# Side-chain substitutions in a helical minibinder against an Entamoeba protein

The site posed a problem of mixed chemistry: a long helical surface on which leucines, isoleucines and valines lay among histidines, amides and charged groups. A binder had to bury the nonpolar side chains without stranding their polar neighbours. The target was the BLOC-1-related complex subunit 6 C-terminal helix domain-containing protein from Entamoeba, and the starting design was a two-helix minibinder of 73 residues.

Target sequence: MSEKQQNDIEWVSPIPLVPTEEMLKDPSFEPLDPAAYLHTLHQQTTCCASALDDYIAKIQVFLQSCSDATSKSTEIHKASTNQVLLSVLDYSDSVDQLLNRFSQIEQSVAGLAELNAEVKDLRKKVEQLEVFVRQLCFKK

Starting design: SNEADRRRLTAMQADNQADLDKAQRLQDEIEAAGDPSPEALLDYIAVLKRVIAKRENIIDTMIEILEREAANL

Structure prediction before any mutation:
Amino acid sequence: MSEKQQNDIEWVSPIPLVPTEEMLKDPSFEPLDPAAYLHTLHQQTTCCASALDDYIAKIQVFLQSCSDATSKSTEIHKASTNQVLLSVLDYSDSVDQLLNRFSQIEQSVAGLAELNAEVKDLRKKVEQLEVFVRQLCFKK
Amino acid sequence: SNEADRRRLTAMQADNQADLDKAQRLQDEIEAAGDPSPEALLDYIAVLKRVIAKRENIIDTMIEILEREAANL
Repeated sequence: MSEKQQNDIEWVSPIPLVPTEEMLKDPSFEPLDPAAYLHTLHQQTTCCASALDDYIAKIQVFLQSCSDATSKSTEIHKASTNQVLLSVLDYSDSVDQLLNRFSQIEQSVAGLAELNAEVKDLRKKVEQLEVFVRQLCFKK
Repeated sequence: SNEADRRRLTAMQADNQADLDKAQRLQDEIEAAGDPSPEALLDYIAVLKRVIAKRENIIDTMIEILEREAANL
């Protein structure tokens, strides 16, 4: 059972329409079709945009949840001191919620760091292609 | 505040989306032309670089917001 079969399809032509990683490592390599390569980079950028949009949505929900939790914590602290024993259980629940929020922050920062590395890699690929295209303009 | 942060992220996302829409229009024009000039490719690359740079800024902003929230816990 192949888990990557349809997601990693290279074109079956004798010469790839999109340069492979190995072709890019060749210092003499020139793209056969810069417009087709740019189309592929655009699609990769769009895929990163989908991941970014998902993180933005998660963070916006998280920020709303933090605002709700802050309001709830404020209400708990206004509770009468005469109910200290009853407040211990609410305080324990509040601590558990804070630990969960901290864990969510750590996961999001790690995921954003990975996404940022992907965006920087795309930036490098676009800048490399720009240099190549500028050389074509300059030769004219 | 958290509401100010949410509004900032929404505005940055909308601004970046405008450049992504422009990139899509330029890509469609390049495909329709069939033999795009290097100048047309450079115009498209410039827009794509703006999109990428704005995404880097959005990610940095999200990390800053999250780290600020963690410090306040």

All structures were predicted, and all outcomes were computed from their interfaces rather than measured. Each mutant was made from, and compared with, the best design so far, called the working design.

## 1. E39D + E56G

The mutant E39D + E56G scored below the starting design and was set aside. It could not be placed reliably on the target, so its contacts were unknown. Binder Glu39 had made no steady contact, whereas Glu56 had rested against target Val119 and formed a salt bridge with Arg123. Glycine removes that charge and tends to destabilise helices, making E56G the likelier, though unproven, cause.

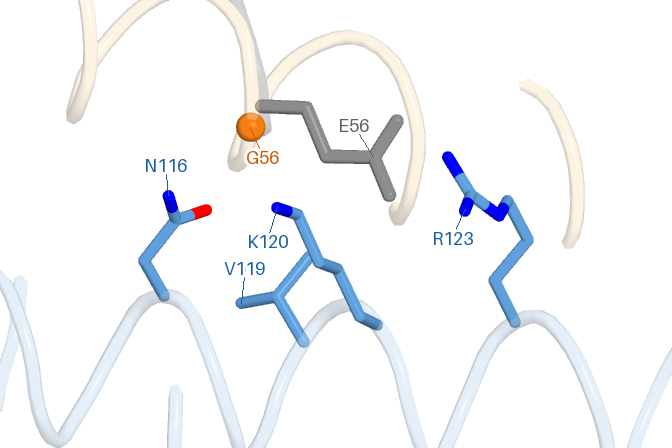
E56G near target Asn116, Val119, Lys120 and Arg123, with the old side chain gray, the new one orange and target residues blue, as in all close-ups. Here and below, any dashes link polar atoms that lie close in one sampled model; the text follows the consensus of the predictions, so the two can differ.

## 2. Q27R + E31R

With Q27R + E31R, predicted affinity fell sharply. Binder Gln27 and Glu31, one turn apart on helix 1, had both hydrogen-bonded to target His39. The mutant's binding mode was uncertain, but two long cationic side chains, unable to accept hydrogen bonds, may have suited that histidine poorly.

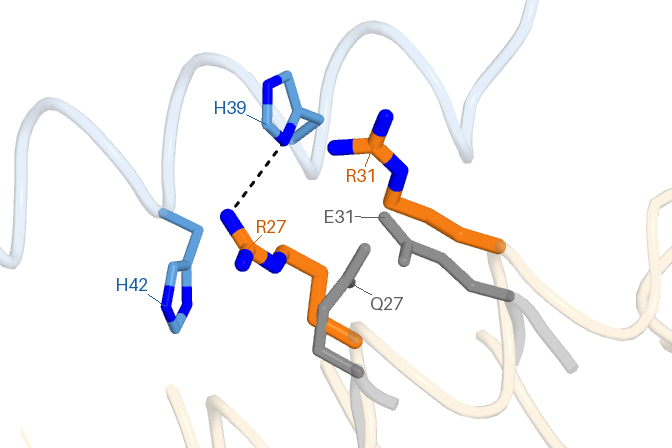
Q27R + E31R beside target His39 and His42.

## 3. N16H

N16H scored above the starting design and became the working design. On helix 1, binder Asn16 had lacked a steady partner, but the larger histidine ring reached target Leu52. Binder Met62 lost its contact with that leucine, while Arg6 gained hydrogen bonds to target Gln60 and packing against Gln64. The benefit may therefore have included a better seating of the helix.

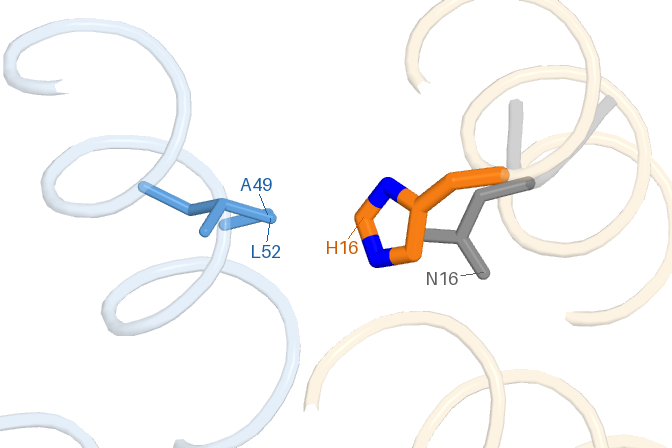
N16H with target Ala49 and Leu52.

## 4. Q24E + L66A

Predicted affinity dropped steeply for Q24E + L66A. Binder Leu66, on helix 2, had filled a largely nonpolar pocket of target Ile59, Phe62, Ile105, Ser108 and Val109, whereas alanine only grazed Val109. Binder Glu24 still lay against target His42 but lacked the glutamine's hydrogen bond, and Arg6 lost several contacts. The emptied pocket was a plausible main cause, although the substitutions were not separated.

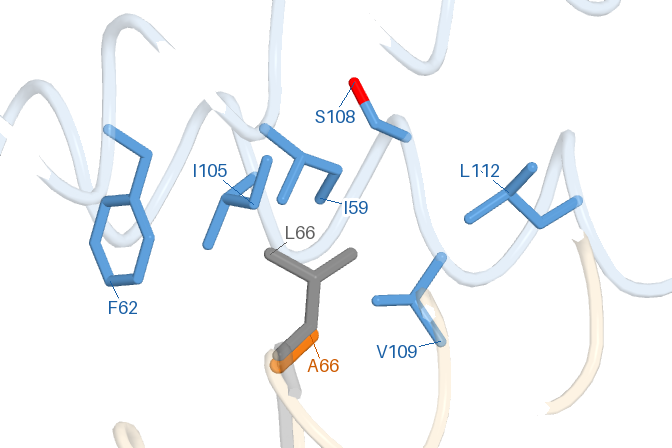
L66A among target Ile59, Phe62, Ile105, Ser108, Val109 and Leu112.

## 5. R6E

R6E scored level with the working design and was not adopted. Glutamate at this binder position kept the backbone hydrogen bond to target Gln60 and the packing on Gln60 and Leu63, but lost arginine's side-chain bonds to Gln60 and Gln64. Those bonds apparently added little, and the uncharged patch accepted either charge.

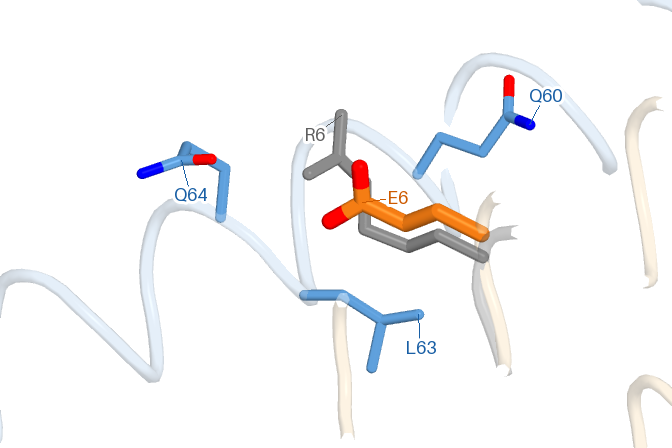
R6E facing target Gln60, Leu63 and Gln64.

## 6. T10Q + Q24H

Predicted affinity held steady with T10Q + Q24H, and the working design stayed. Binder Thr10 had hydrogen-bonded to target Gln60, which the new glutamine scarcely reached. Binder His24 reproduced both the bond and the packing of Gln24 against target His42, consistent with the ability of imidazole and amide alike to donate and accept hydrogen bonds.

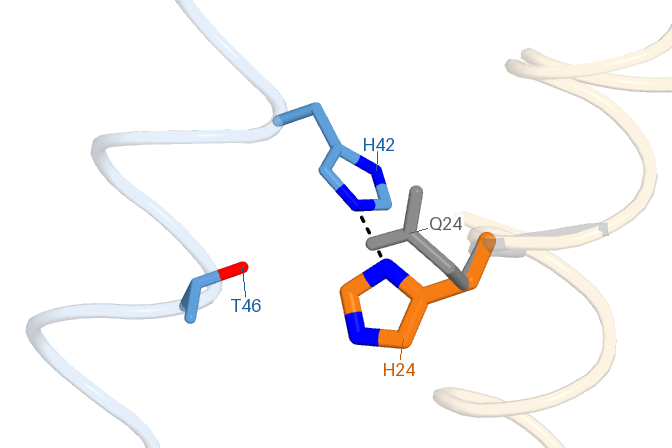
Q24H next to target His42 and Thr46.

## 7. R6E + E56K

The combination R6E + E56K scored below the working design. Binder Glu56 had packed against target Val119 and Arg123 and formed salt bridges with Lys120 and Arg123; lysine made no lasting contact. Glu6 kept its backbone bond to target Gln60 and its packing on Leu63. Since R6E alone had been neutral, the loss pointed to E56K, which set a positive charge opposite a basic patch.

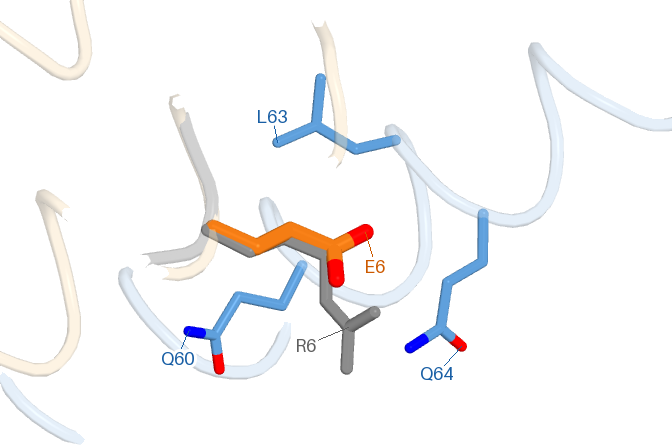
R6E near target Gln60, Leu63 and Gln64, with the old binder superposed on the new pose.

## 8. H16L + A23S

H16L + A23S lowered predicted affinity. Leucine at binder position 16 did not keep the histidine's contact with target Leu52, while Ser23, like the alanine before it, only brushed target His42. Binder Arg6 also lost the bonds to target Gln60 that had arrived with His16. This reversal suggested that hydrophobicity alone could not replace the ring, though A23S may have contributed.

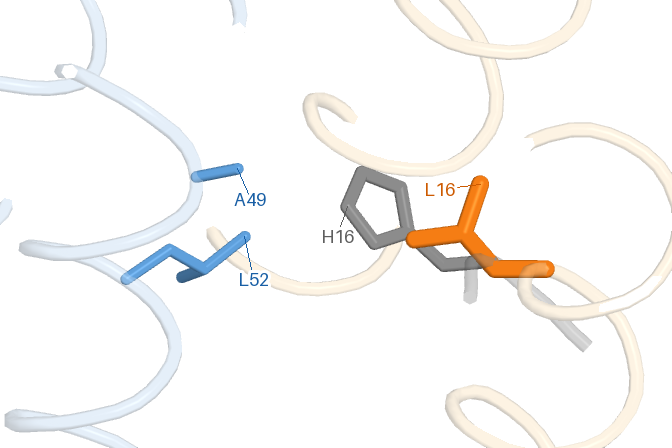
H16L opposite target Ala49 and Leu52.

## 9. Q27H + Y44H

Q27H + Y44H scored far above the working design and replaced it. Binder His27 hydrogen-bonded to target His39 and packed against His39 and His42, as glutamine had. On helix 2, binder His44 kept the tyrosine's packing on target Leu38 and His42 and its bond to His42. Imidazoles may have fitted this histidine-rich patch more closely, but the unchanged contacts neither explained the gain nor assigned it to one substitution.

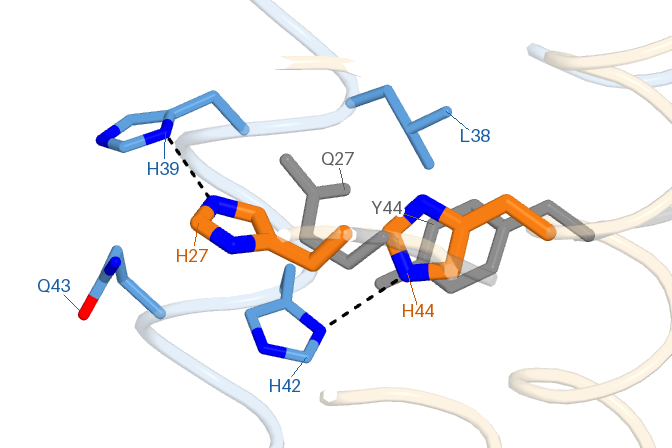
Q27H + Y44H around target Leu38, His39, His42 and Gln43.

## 10. I59M

Predicted affinity fell with I59M. Binder Ile59, on helix 2, had sat among target Leu52, Leu112, Leu115 and Asn116. Methionine exchanged Leu112 for Val119, and binder His16 lost touch with target Leu52. The compact, branched isoleucine probably filled this space better than a flexible, linear chain.

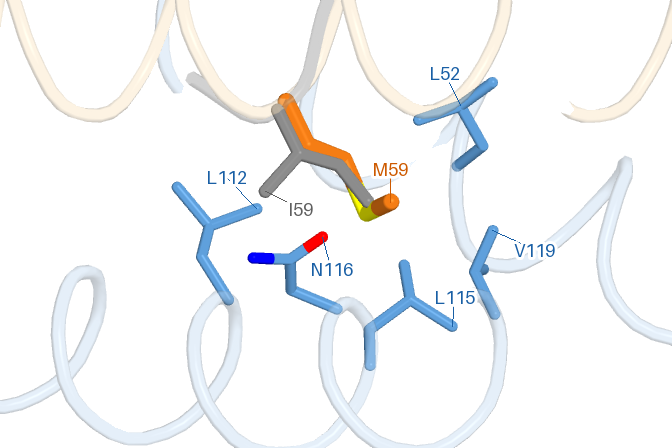
I59M among target Leu52, Leu112, Leu115, Asn116 and Val119.

## 11. H27N + P38F

The mutant H27N + P38F scored about the same as the working design and was not kept. Binder Asn27 preserved the hydrogen bond to target His39 and the contact with His42, but no longer packed on His39. At the start of helix 2, binder Pro38 had touched target Cys137, and phenylalanine also reached Leu136 and Lys140. Either both changes mattered little or they offset each other.

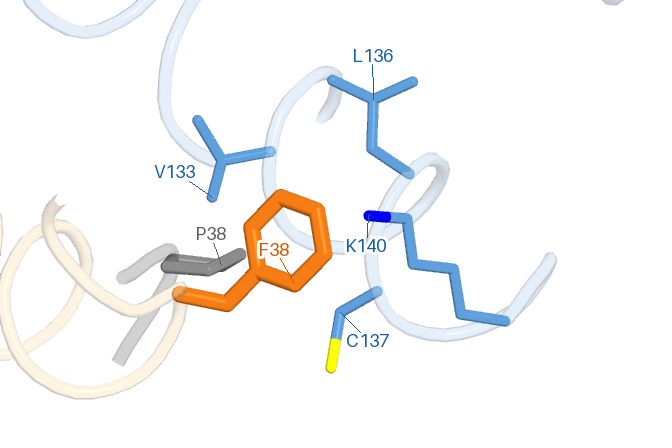
P38F near target Val133, Leu136, Cys137 and Lys140.

## 12. I45Y

I45Y scored far below the working design. Binder Ile45, on helix 2, had lain between target Leu38, Leu129 and Glu130, and tyrosine retained only Leu38. Nearby, binder Leu41 and Leu42 both came away from target Val133. The bulky phenol ring seemingly did not fit and disturbed the surrounding packing.

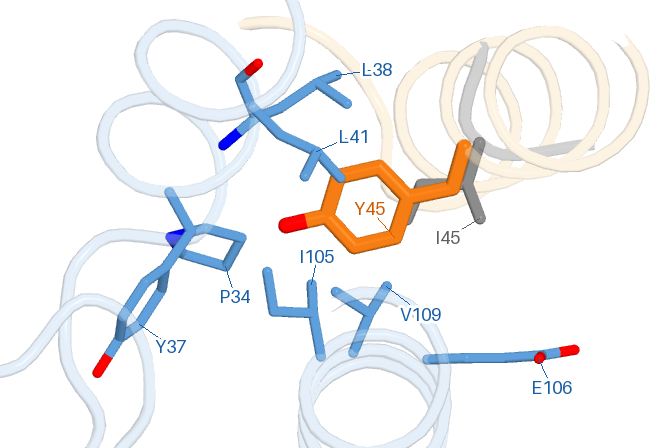
I45Y with target Pro34, Tyr37, Leu38, Leu41, Ile105, Glu106 and Val109, the old binder superposed on the new pose.

## 13. I52V + L66F

I52V + L66F left predicted affinity essentially unchanged and was not carried forward. Shortening binder Ile52 to valine gave up target Leu122 and Val126, leaving Arg123. Binder Phe66 kept all of the leucine's partners and added target Leu112. That pocket could evidently hold an aromatic ring, although any benefit may have been masked by the smaller valine.

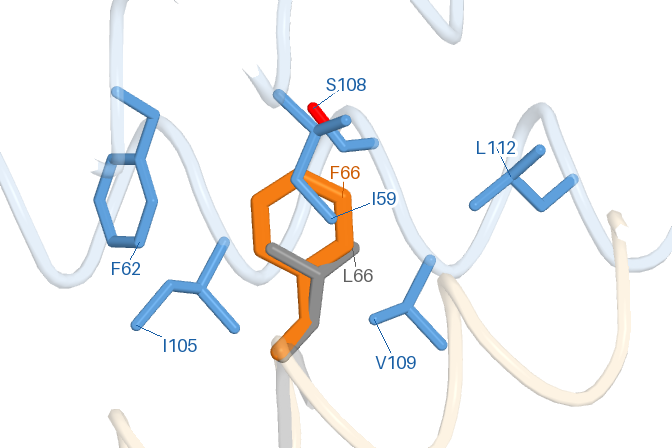
L66F among target Ile59, Phe62, Ile105, Ser108, Val109 and Leu112.

## 14. Q13F

For Q13F, predicted affinity declined. Binder Gln13, on helix 1, had hydrogen-bonded to target Asp53 and packed on Ile56. Phenylalanine touched both, as well as Leu52, but could not form the bond. Binder His16 and Ile58 also lost contact with target Leu52 and Ile56, respectively. The ring probably crowded its neighbours while depriving a carboxylate of its partner.

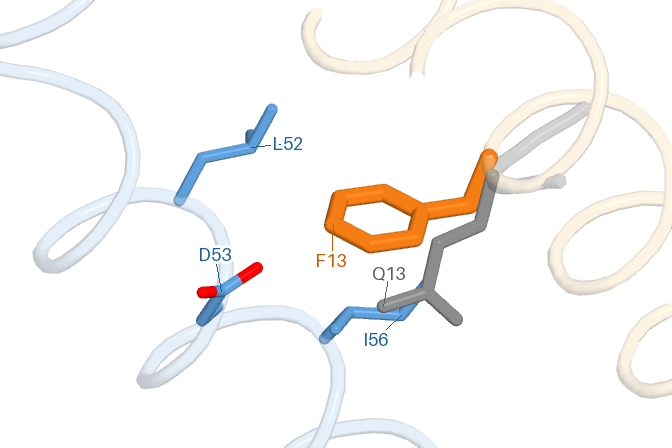
Q13F against target Leu52, Asp53 and Ile56.

## 15. E31H + R55Q

E31H + R55Q scored above the working design and took its place. Binder His31 packed against target His39, where glutamate had hydrogen-bonded. On helix 2, binder Gln55 kept arginine's bond to the backbone of target Thr45 and its contact with Leu52, but not its packing on Thr45, Cys48 and Val119. Binder His16 shifted from target Leu52 to Ala49, and Met62 regained Leu52. Removing a charge from mostly nonpolar surroundings may have helped, as may the ring contact, but neither substitution was tested alone.

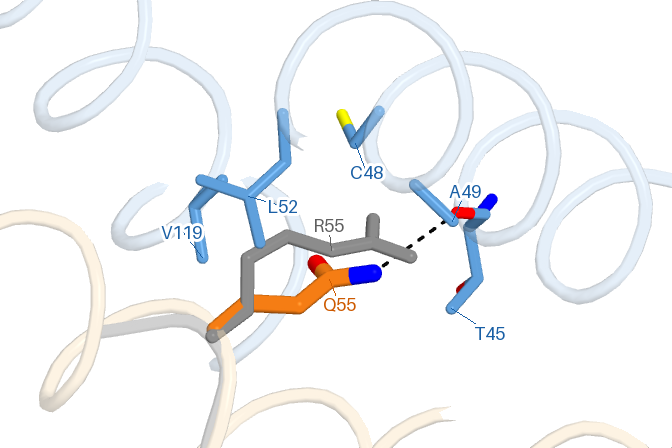
R55Q with target Thr45, Cys48, Ala49, Leu52 and Val119.

## 16. A53R + I63E

No clear change in predicted affinity followed A53R + I63E, so neither substitution was retained. Binder Ala53 had had no steady contact, and arginine brought a like charge near target Arg123. Binder Glu63 packed on target Leu112 as isoleucine had, presumably through its methylene groups. Both helix 2 positions may have been exposed enough to tolerate charge.

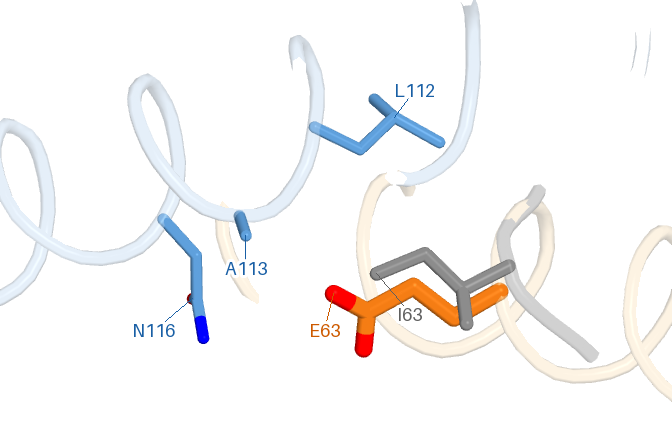
I63E beside target Leu112, Ala113 and Asn116.

## 17. A23I

A23I scored on a par with the working design, which remained in place. Isoleucine packed against target His42, which binder Ala23 had only skimmed. However, binder Gln24 and Leu48 stopped packing on that histidine, and His44 lost its hydrogen bond to it. The added bulk seemed mainly to redistribute contacts.

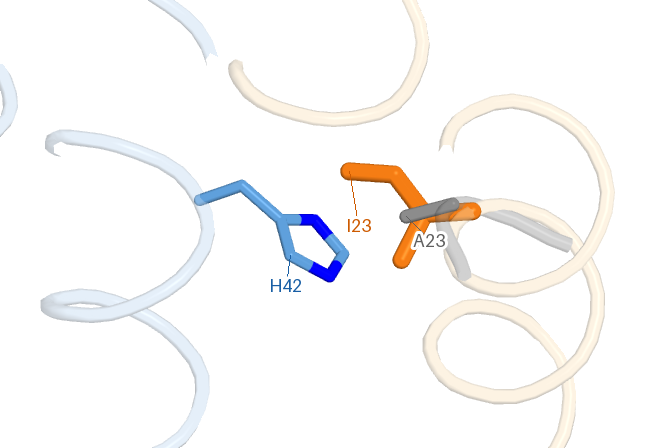
A23I next to target His42.

## 18. Q55I + M62L

Predicted affinity was much the same for Q55I + M62L, which was not adopted. Binder Ile55 gave up the bond to the backbone of target Thr45 but packed on Cys48, Ala49 and Val119 as well as Leu52. Binder Leu62 kept target Ile56, Ile59 and Leu112 but lost methionine's reach to Leu52 and Tyr55. Gains and losses may have balanced.

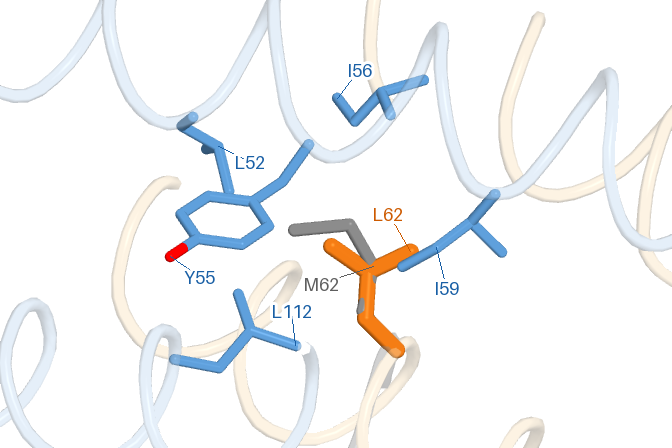
M62L among target Leu52, Tyr55, Ile56, Ile59 and Leu112.

## 19. L20R

L20R scored neither above nor below the working design and was set aside. Binder Leu20, on helix 1, had lightly touched target Thr45, Thr46 and Ala49. Arginine packed on Ala49 and formed a salt bridge with Asp53, while binder Arg6 and Gln24 lost some packing. The ion pair may have barely repaid the cost of shedding water.

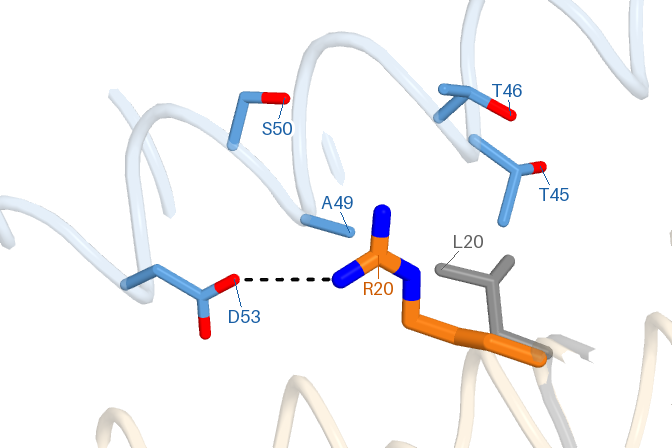
L20R near target Thr45, Thr46, Ala49, Ser50 and Asp53.

## What the predictions favored at this site

The best design was mutant 15, which carried N16H, Q27H, E31H, Y44H and R55Q. It scored far above the starting design, with a confidently predicted interface.

Final design: SNEADRRRLTAMQADHQADLDKAQRLHDEIHAAGDPSPEALLDHIAVLKRVIAKQENIIDTMIEILEREAANL

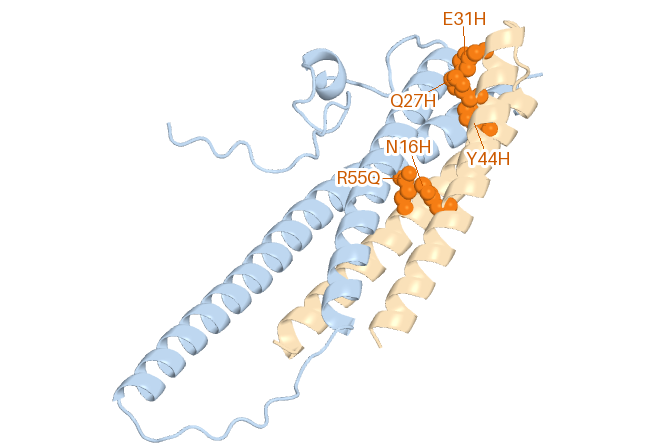
The final complex, with the target pale blue, the binder pale orange and side chains differing from the start as orange spheres.

The predictions favored a well-fitted nonpolar face on binder helix 2, running from Leu41 through Ile45, Ile52, Ile59 and Met62 to Leu66. Isoleucine was preferred to tyrosine at position 45 and to methionine at 59. Position 66 appeared to need a large hydrophobic side chain, leucine or phenylalanine, for the pocket by target Phe62 and Ile105.

Among the binder's polar positions, the predictions favored glutamate at 56 opposite target Arg123, a hydrogen-bond donor at 13 for target Asp53, and histidine at 16. Around target His39 and His42, the best design presented neutral, hydrogen-bonding side chains: glutamine at binder position 24 and histidines at 27, 31 and 44. Position 55 took an uncharged side chain. These histidines, except His16, and Gln55 arrived in pairs of substitutions, so their individual worth remained uncertain.

The changes to avoid, according to the predictions, were bulky aromatics at binder positions 13 and 45, loss of the acid at 56, paired arginines facing target His39 and, probably, a small residue at 66. Extra contacts from positions 20, 23 and 38 brought no net predicted gain.